Side-chain changes in a nanobody against archaeal ribosomal protein uL18

The target is the archaeal large ribosomal subunit protein uL18.

Target sequence: MARAKGPKYESAFRRRRENKTNFAKRLALVKSGLPRMVIRRGSTSLVVQFVKYSEKGDKVIAGANSAALKKFKWAPRANVPTAYLTGLYAGRLAKKNGVKEFVLDMGLYAPVKNSVAFAAQKGALDSGLSASHGEGLTDEGRISGTHIEAYAKSLDESEYKKRFSSYLRDGFKPRDFVSHFKASKEAILKEA

Starting nanobody, numbered sequentially rather than by an antibody scheme: EVQLVESGGGLVEAGGSLRLSCVASGLTFSVFEMAWFRQVPGQEREFVSHIDANGGSTYYADSVKGRFTISRDNAKNAMYLQMNELKPDDTAVYYCAAAPPLTWDLPKASEYDFWGQGTQVTVSS

Structure prediction before any mutation:
């Protein structure tokens, strides 16, 4: 169960009003009857799932862990490009299971973490699905990793190897980040 | 050596305005994401605002949204915070912070590699 990021102990008046607002948003999402796209972030990984409400709990229609992106020669990290590619892959799997339209369910996550959610949503849209409540705003350069590549190119060789040692051990070259991204995106679209 | 130097703090009456500046050296400023944090003694640093490397995306804490505007000038290696409609609750030491674009959880202070020494903003009632 995801824990809300806000304070747990509030005045009765404030707590009731805030809970009422969150309940109404969740109820509207469930009443839509559409699969809900849920993003769960761990410390180093992401999970994107498409779920359908039932009285016995949410049923997962399709989903993907960012670790699965390794088979597409991607080095998954807790970043925006990985969130996009995970959403793209999960969306392709969902499409195979009959999903055509979905709603993004951000729950109680803070707005900054929602930039990962919006990147995953963009990935699902690019997989061929439609969002019923419109798209969140995302920066295409952050999605493709253009600014990570620019940072990697700005470092001298010593700093580059130090700061990106984990990527380099995985055989991933951050100075070619956008090329890696495009190749993995194409591989995902080809398989699914 | 990376240095971030804040300026523009001071004493101002409630409802007034201040403009903070942060000048950076020792890094390739245009590839760094920048933020303002603030701190009241005895409390943790509080996120105020963030701006991406090219200035295209900004984000604000709810407590300052609509009153504060973050901006940057990459040619001058500088970031700014325009603070309008100041309230006594805005009294704090304001810090400039810089992070490489390696993660997405930017409101957390632990995401920022480099910090200035801070500038005091005091809002009297």
């Amino acid at each position: 169960m995801a824990r809300a990021k806000g304070p747990k102990y509030e005045s009765a008046f404030r707590r009731r009003r805030e809970n009422k607002t969150n309940f109404a948003k969740r109820l509207a999402l469930v009443k839509s009857g559409l699969p809900r796209m849920v993003i769960r972030r761990g410390s180093t990984s992401l999970v994107v799932q498409f779920v359908k409400y039932s009285e016995k709990g949410d049923k997962v229609i399709a989903g993907a862990n960012s670790a699965a992106l390794k088979k597409f020669k991607w080095a998954p990290r807790a970043n925006v490009p990985t969130a996009y590619l995970t959403g793209l892959y999960a969306g392709r799997l969902a499409k195979k299971n009959g999903v055509k339209e979905f709603v993004l369910d951000m729950g109680l996550y803070a707005p900054v973490k929602n930039s990962v959610a919006f990147a995953a949503q963009k990935g699902a849209l690019d997989s061929g699905l439609s969002a019923s409540h419109g798209e969140g705003l995302t920066d295409e350069g952050r999605i493709s990793g253009t600014h990570i590549e620019a940072y990697a190119k700005s470092l001298d060789e010593s700093e580059y190897k130090k700061r990106f040692s984990s990527y380099l051990r995985d055989g991933f070259k951050p100075r070619d980040f956008v090329s890696h991204f495009k190749a993995s995106k194409e591989a995902i679209l080809k398989e699914a | 050596e990376v240095q971030l130097v804040e300026s523009g703090g001071g004493l101002v009456e409630a409802g007034g305005s201040l403009r903070l500046s942060c000048v950076a050296s020792g890094l390739t400023f245009s590839v760094f994401e920048m933020a303002w944090f603030r701190q009241v003694p005895g409390q943790e640093r509080e996120f105020v605002s963030h701006i991406d490397a090219n200035g295209g995306s900004t984000y604000y804490a709810d407590s300052v949204k609509g009153r504060f505007t973050i901006s940057r000038d990459n040619a001058k290696n500088a970031m700014y915070l325009q603070m309008n409609e100041l309230k006594p609750d805005d009294t704090a030491v304001y810090y400039c912070a810089a992070a490489p674009p390696l993660t997405w959880d930017l409101p957390k202070a632990s995401e920022y590699d480099f910090w200035g020494q801070g500038t005091q903003v005091t809002v009297s009632s």

All structures and effects on binding described here are computed judgments about a predicted interface, and none has been measured.

Problem 1. Binder D52, in CDR2, lies near the target's D139, another negative side chain. What does D52->Q do? Solution. It is predicted to strengthen binding, and this candidate becomes the baseline, the design on which further changes are made. The nanobody shifts, with Q52 resting against target R142 and binder L106 meeting target V112. A neutral amide probably relieves the charge repulsion.

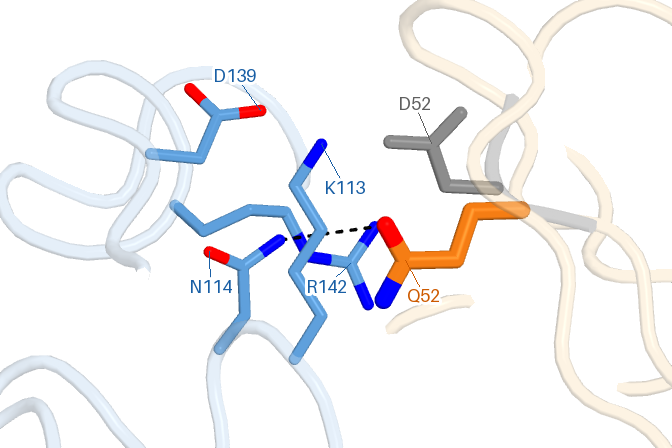
D52->Q is shown with the old side chain gray, the new one orange, and target K113, N114, D139 and R142 blue. In every panel, a dashed line is a polar contact in that particular model; some don't hold up in repeat predictions, and the text doesn't count them.

Problem 2. Binder S57, in CDR2, has no consistent contact with the target. Does S57->T matter? Solution. The change is predicted to be harmless but brings no gain, so the baseline stays. T57 also finds no partner, which may explain the indifference, although the pose moves and binder L106 leaves target V112.

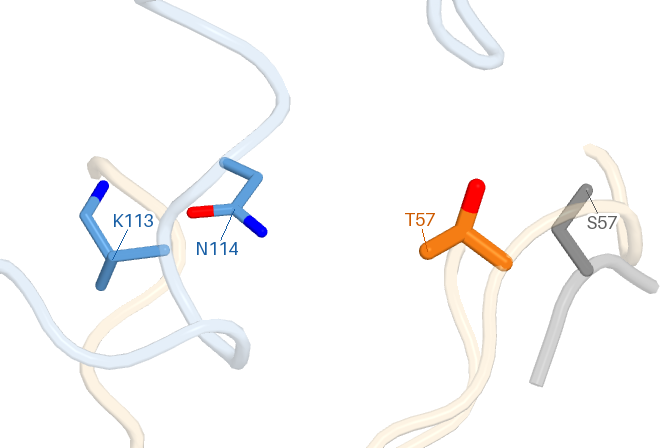
S57->T is shown with target K113 and N114.

Problem 3. Binder Y59, in CDR2, lies against target V112. What follows when Y59->F removes its hydroxyl? Solution. This is predicted to be tolerated, and the baseline is unchanged. In a shifted pose, binder F59 and L106 lose hold of target V112, and binder L102 parts from target Y151. Those contacts seem dispensable in this setting.

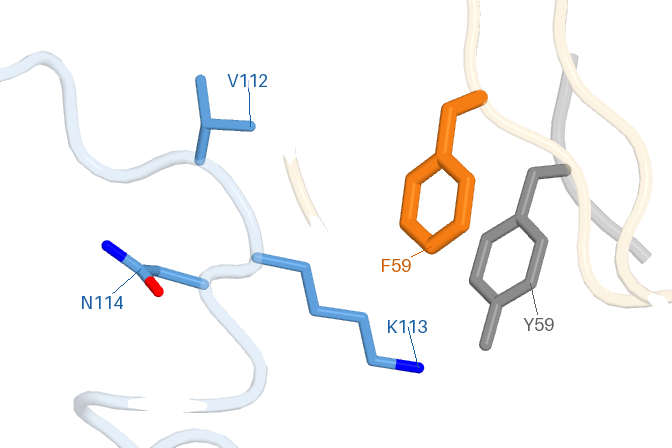
Y59->F is shown with target V112, K113 and N114.

Problem 4. Binder L102, in CDR3, nestles against the target's helical residues Y151 and F164. How does L102->M fare? Solution. It is expected to hurt and is dropped. M102 keeps target F164 but loses Y151. Flexible, unbranched methionine may fill this aromatic surface less snugly than leucine.

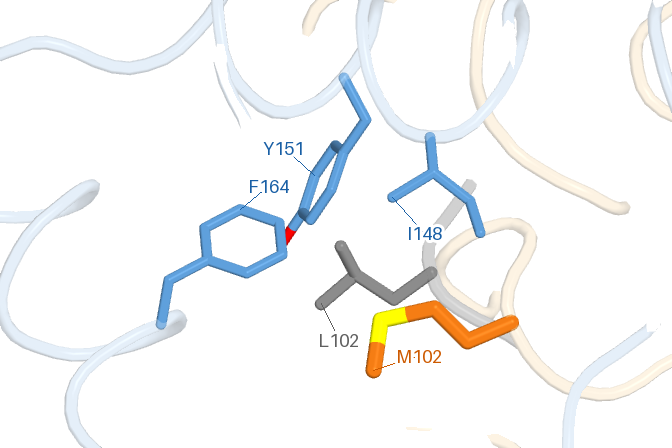
L102->M is shown with target I148, Y151 and F164.

Problem 5. A candidate combines S57->Y, P101->E and D105->S. Binder S57 has no stable partner, while in CDR3, P101 sits against target H147 and Y151 and D105 forms a salt bridge with target R41. What is the effect? Solution. The set is predicted to be severely damaging and is discarded. No reliable pose emerges. Placing a charge against aromatic rings and removing the salt bridge are both plausible causes, but the changes cannot be judged separately.

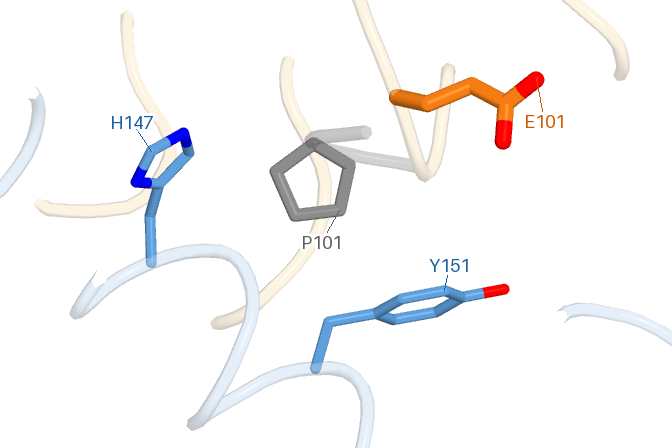
P101->E is overlaid on the baseline pose with target H147 and Y151.

Problem 6. Binder F32, in CDR1, touches target Y151; binder L102 touches target Y151 and F164; and binder F114, in CDR3, has no lasting contact. What comes of F32->L, L102->F and F114->Y together? Solution. They are predicted to be tolerated, without improving on the baseline, and are not kept. L32 only grazes target Y151, but F102 adds target I148 and Y114 hydrogen-bonds to target R163. The pose shifts, separating binder L106 from target V112. Gains and losses may cancel.

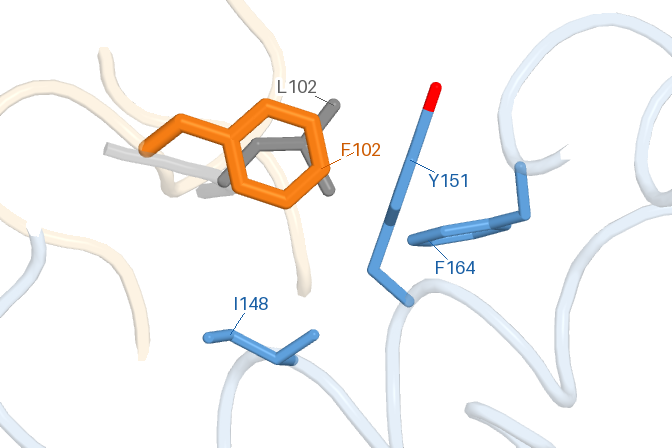
L102->F is shown with target I148, Y151 and F164.

Problem 7. The compact ring of binder P101 meets target H147 and Y151. What happens with P101->W? Solution. Binding is predicted to weaken greatly, so proline stays. The nanobody can no longer be placed with confidence. Tryptophan may be too bulky here, and the loop may also need proline's backbone restraint.

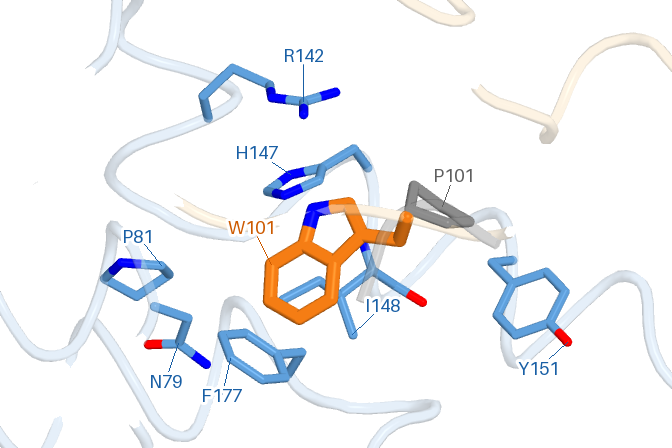
P101->W is overlaid on the baseline pose with target N79, P81, R142, H147, I148, Y151 and F177.

Problem 8. Binder P100, in CDR3, also leans on target Y151. How does P100->N compare? Solution. It is predicted to be very harmful and is rejected. The pose is too uncertain to assign contacts. Polar, more flexible asparagine probably sacrifices both ring-against-ring packing and the shape of the loop.

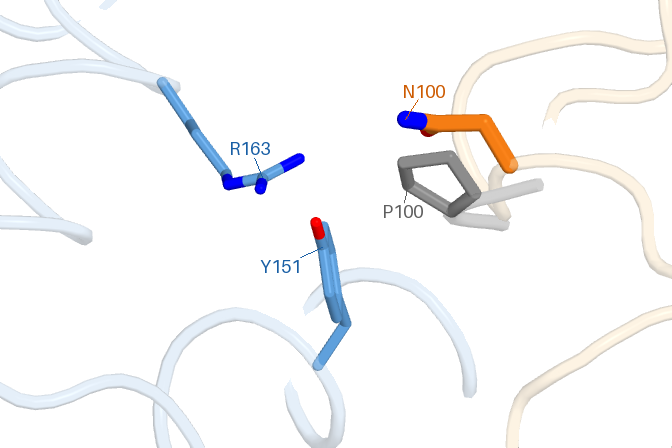
P100->N is shown with target Y151 and R163.

Problem 9. Binder F32 contacts target Y151, binder N54 in CDR2 hydrogen-bonds to target R142, and binder P101 contacts target H147 and Y151. What do F32->I, N54->L and P101->L do? Solution. Together they are expected to hurt, and the baseline stands. In a shifted pose, I32 keeps target Y151, L54 meets target G141 and R142, and L101 meets target I148, Y151 and F164. Binder T28, Q52 and T103 gain interactions with target S154, K113 and A78, respectively. However, Q52 leaves target R142, and binder L102 loses target Y151 and F164. L101 may displace its neighbor, though no single change is isolated.

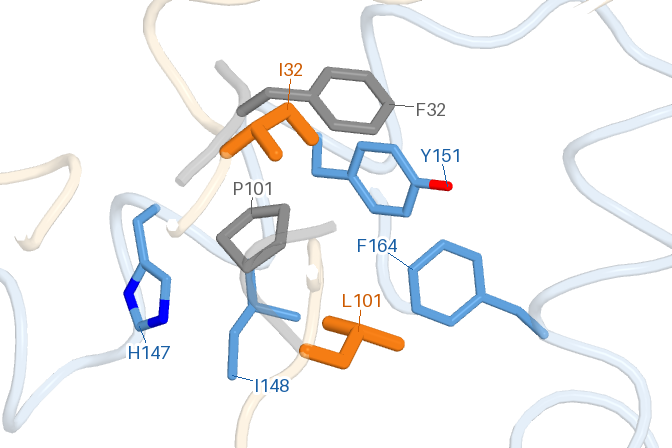
P101->L and F32->I are shown with target H147, I148, Y151 and F164.

Problem 10. Binder N54 hydrogen-bonds to target R142, whereas binder S57 and T103, the latter in CDR3, lack regular partners. What is the result of N54->D, S57->Y and T103->G? Solution. A large loss of binding is predicted, and none is kept. Without a trustworthy pose, the cause is open: D54 might repel target D139, Y57 might crowd the interface, or G103 might loosen CDR3.

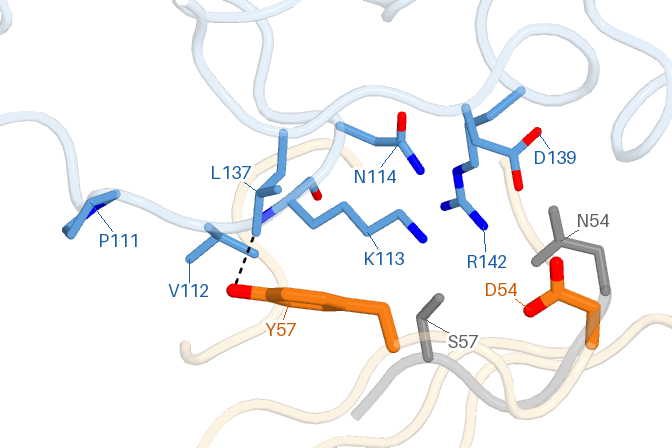
N54->D and S57->Y are shown with target P111, V112, K113, N114, L137, D139 and R142.

Problem 11. Binder A53, in CDR2, makes no persistent contact. What does A53->V bring? Solution. It is predicted to be advantageous and joins the baseline. V53 only brushes target R142 and H147, but the pose adjusts. Binder L102 reaches target R163 and binder D105 hydrogen-bonds to the backbone of target V116, while binder L106 leaves target V112. The benefit may come from reseating the loops more than from valine's own contacts.

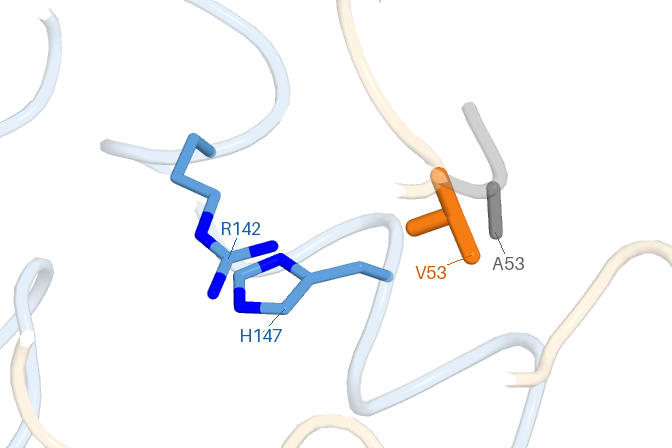
A53->V is shown with target R142 and H147.

Problem 12. In this baseline, binder Y59 rests on target V112 and hydrogen-bonds to the backbone of target K113. How does Y59->D fare? Solution. The change is predicted to weaken binding and is set aside. D59 scarcely reaches V112, the pose moves, and binder D105 loses its bond to target V116. Since phenylalanine is tolerated in an earlier baseline, the lost ring or added charge is a likelier cause than the lost hydroxyl.

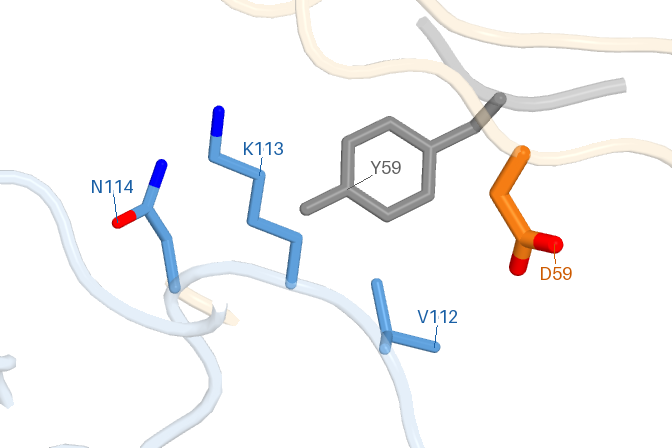
Y59->D is shown with target V112, K113 and N114.

Problem 13. The ring of binder F32 lies against target Y151. What follows from F32->E? Solution. It is expected to hurt badly, so F32 remains. No dependable pose is found. Leucine is tolerated here within candidate 6, which suggests that the trouble is a charge in a nonpolar contact more than the missing ring.

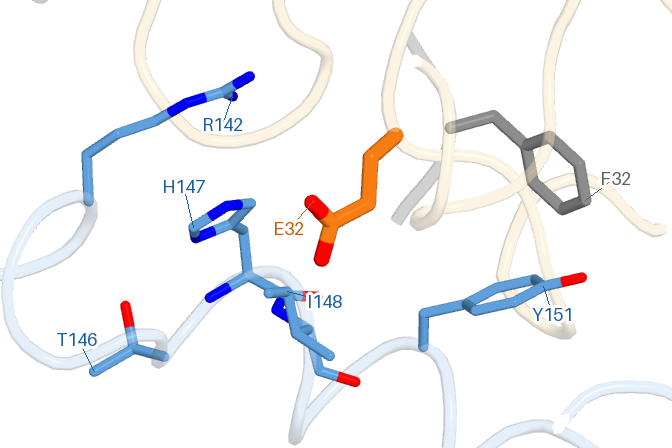
F32->E is overlaid on the baseline pose with target R142, T146, H147, I148 and Y151.

Problem 14. In the binder's CDR3, L106 grazes target R3 and K5, while P107 and E111 have no settled contacts. What do L106->Y, P107->T and E111->I do? Solution. The trio is predicted to be helpful and becomes the baseline. Y106 only skims target R142, and T107 and I111 find no partner. As the pose shifts, binder T103 and the backbone of binder W104 hydrogen-bond to the backbone of target A78, while bonds from binder Q52 and D105 to target N114 and V116 disappear. The gain may reflect a reshaped CDR3 and cannot be assigned to one change.

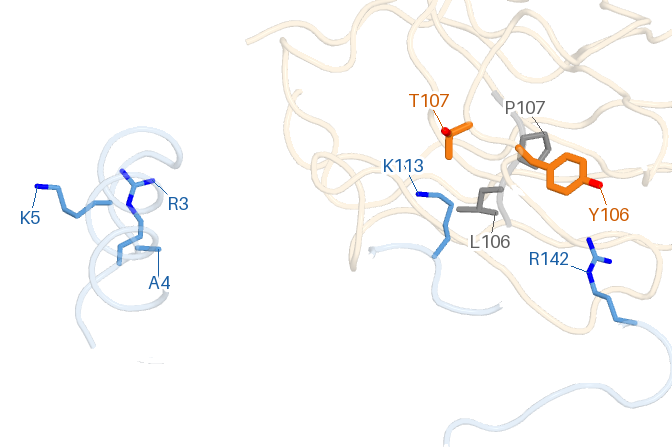
L106->Y and P107->T are shown with target R3, A4, K5, K113 and R142.

Problem 15. Binder T28, in CDR1, touches target S154. What is the effect of T28->I? Solution. It is predicted to be harmful, and threonine is retained. I28 still touches S154, binder V53 settles against target H147, and binder N54 hydrogen-bonds to target D139. These contacts do not explain the loss.

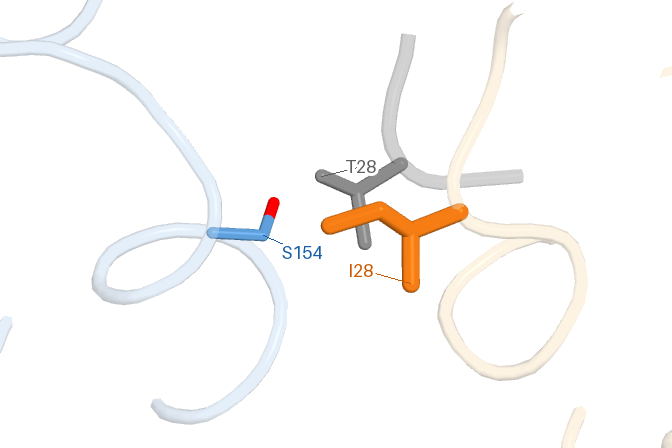
T28->I is shown with target S154.

Problem 16. Binder V31, in CDR1, fits against A150 and Y151 on a target helix. How does V31->R turn out? Solution. It is predicted to be highly damaging and is not adopted. The complex has no well-defined arrangement. Long, charged arginine probably cannot fit where a small nonpolar side chain lies close to the helix.

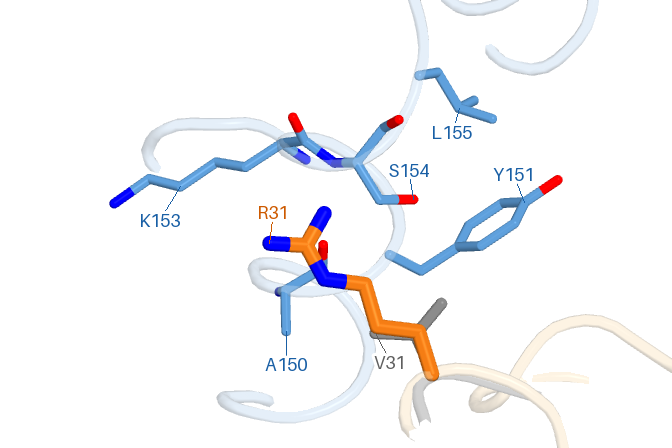
V31->R is overlaid on the baseline pose with target A150, Y151, K153, S154 and L155.

Problem 17. Binder V53 lightly touches target R142 and H147, binder G56 in CDR2 has no stable contact, and binder Y106 skims target R142. What happens with V53->A, G56->R and Y106->L? Solution. Binding is predicted to weaken sharply, and the baseline holds. A53 only grazes target R142, R56 and L106 have no steady partners, and binder T103 loses its bond to target A78. Undoing the valine from candidate 11 probably contributes, but the other changes may matter too.

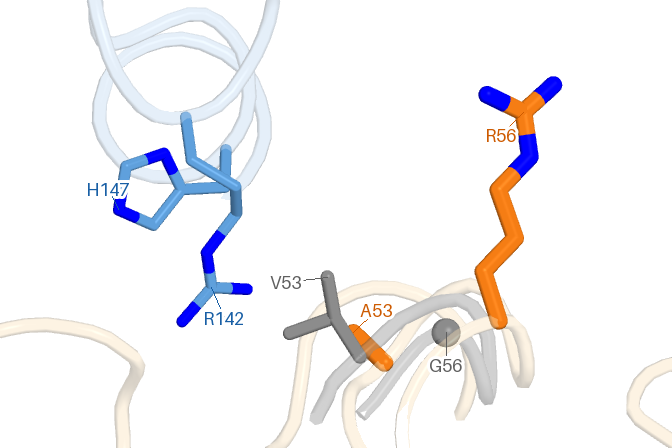
V53->A and G56->R are shown with target R142 and H147.

The best design is candidate 14, which carries D52->Q, A53->V, L106->Y, P107->T and E111->I. It is predicted to bind far better than the starting nanobody, through a confidently modelled interface.

Final sequence: EVQLVESGGGLVEAGGSLRLSCVASGLTFSVFEMAWFRQVPGQEREFVSHIQVNGGSTYYADSVKGRFTISRDNAKNAMYLQMNELKPDDTAVYYCAAAPPLTWDYTKASIYDFWGQGTQVTVSS

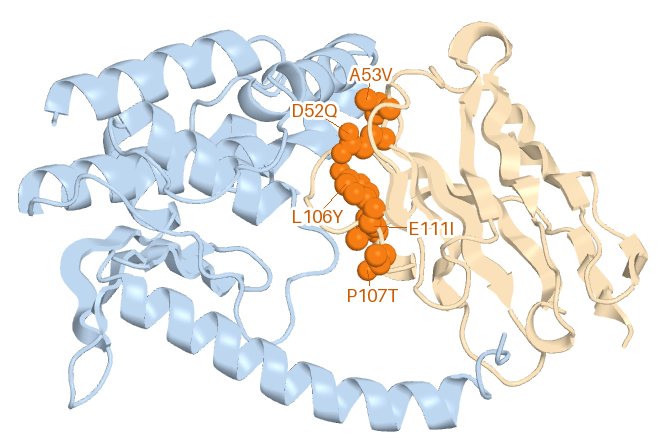
The final complex is shown with the target pale blue, the binder pale orange, and side chains that differ from the start as orange spheres.

The predictions favor a snug, nonpolar cluster around target Y151: a small side chain at binder position 31, a hydrophobic one at 32, prolines at 100 and 101, and leucine, or possibly phenylalanine, at 102. Binder W104 covers another patch, formed by target R41, L46, A78, N79 and V116. Binder E33, D105 and D113 form salt bridges with target R142, R41 and R163, respectively. The case for this tryptophan and these acids rests on the modelled structure, since none is changed alone.

Around that core, the predictions favor a binder with threonine at 28, neutral glutamine at 52, valine at 53 and an aromatic ring at 59, along with Y106, T107 and I111 as a group. They disfavor negative charge beside target D139, charged side chains in the cluster around target Y151, and replacement of either binder P100 or P101.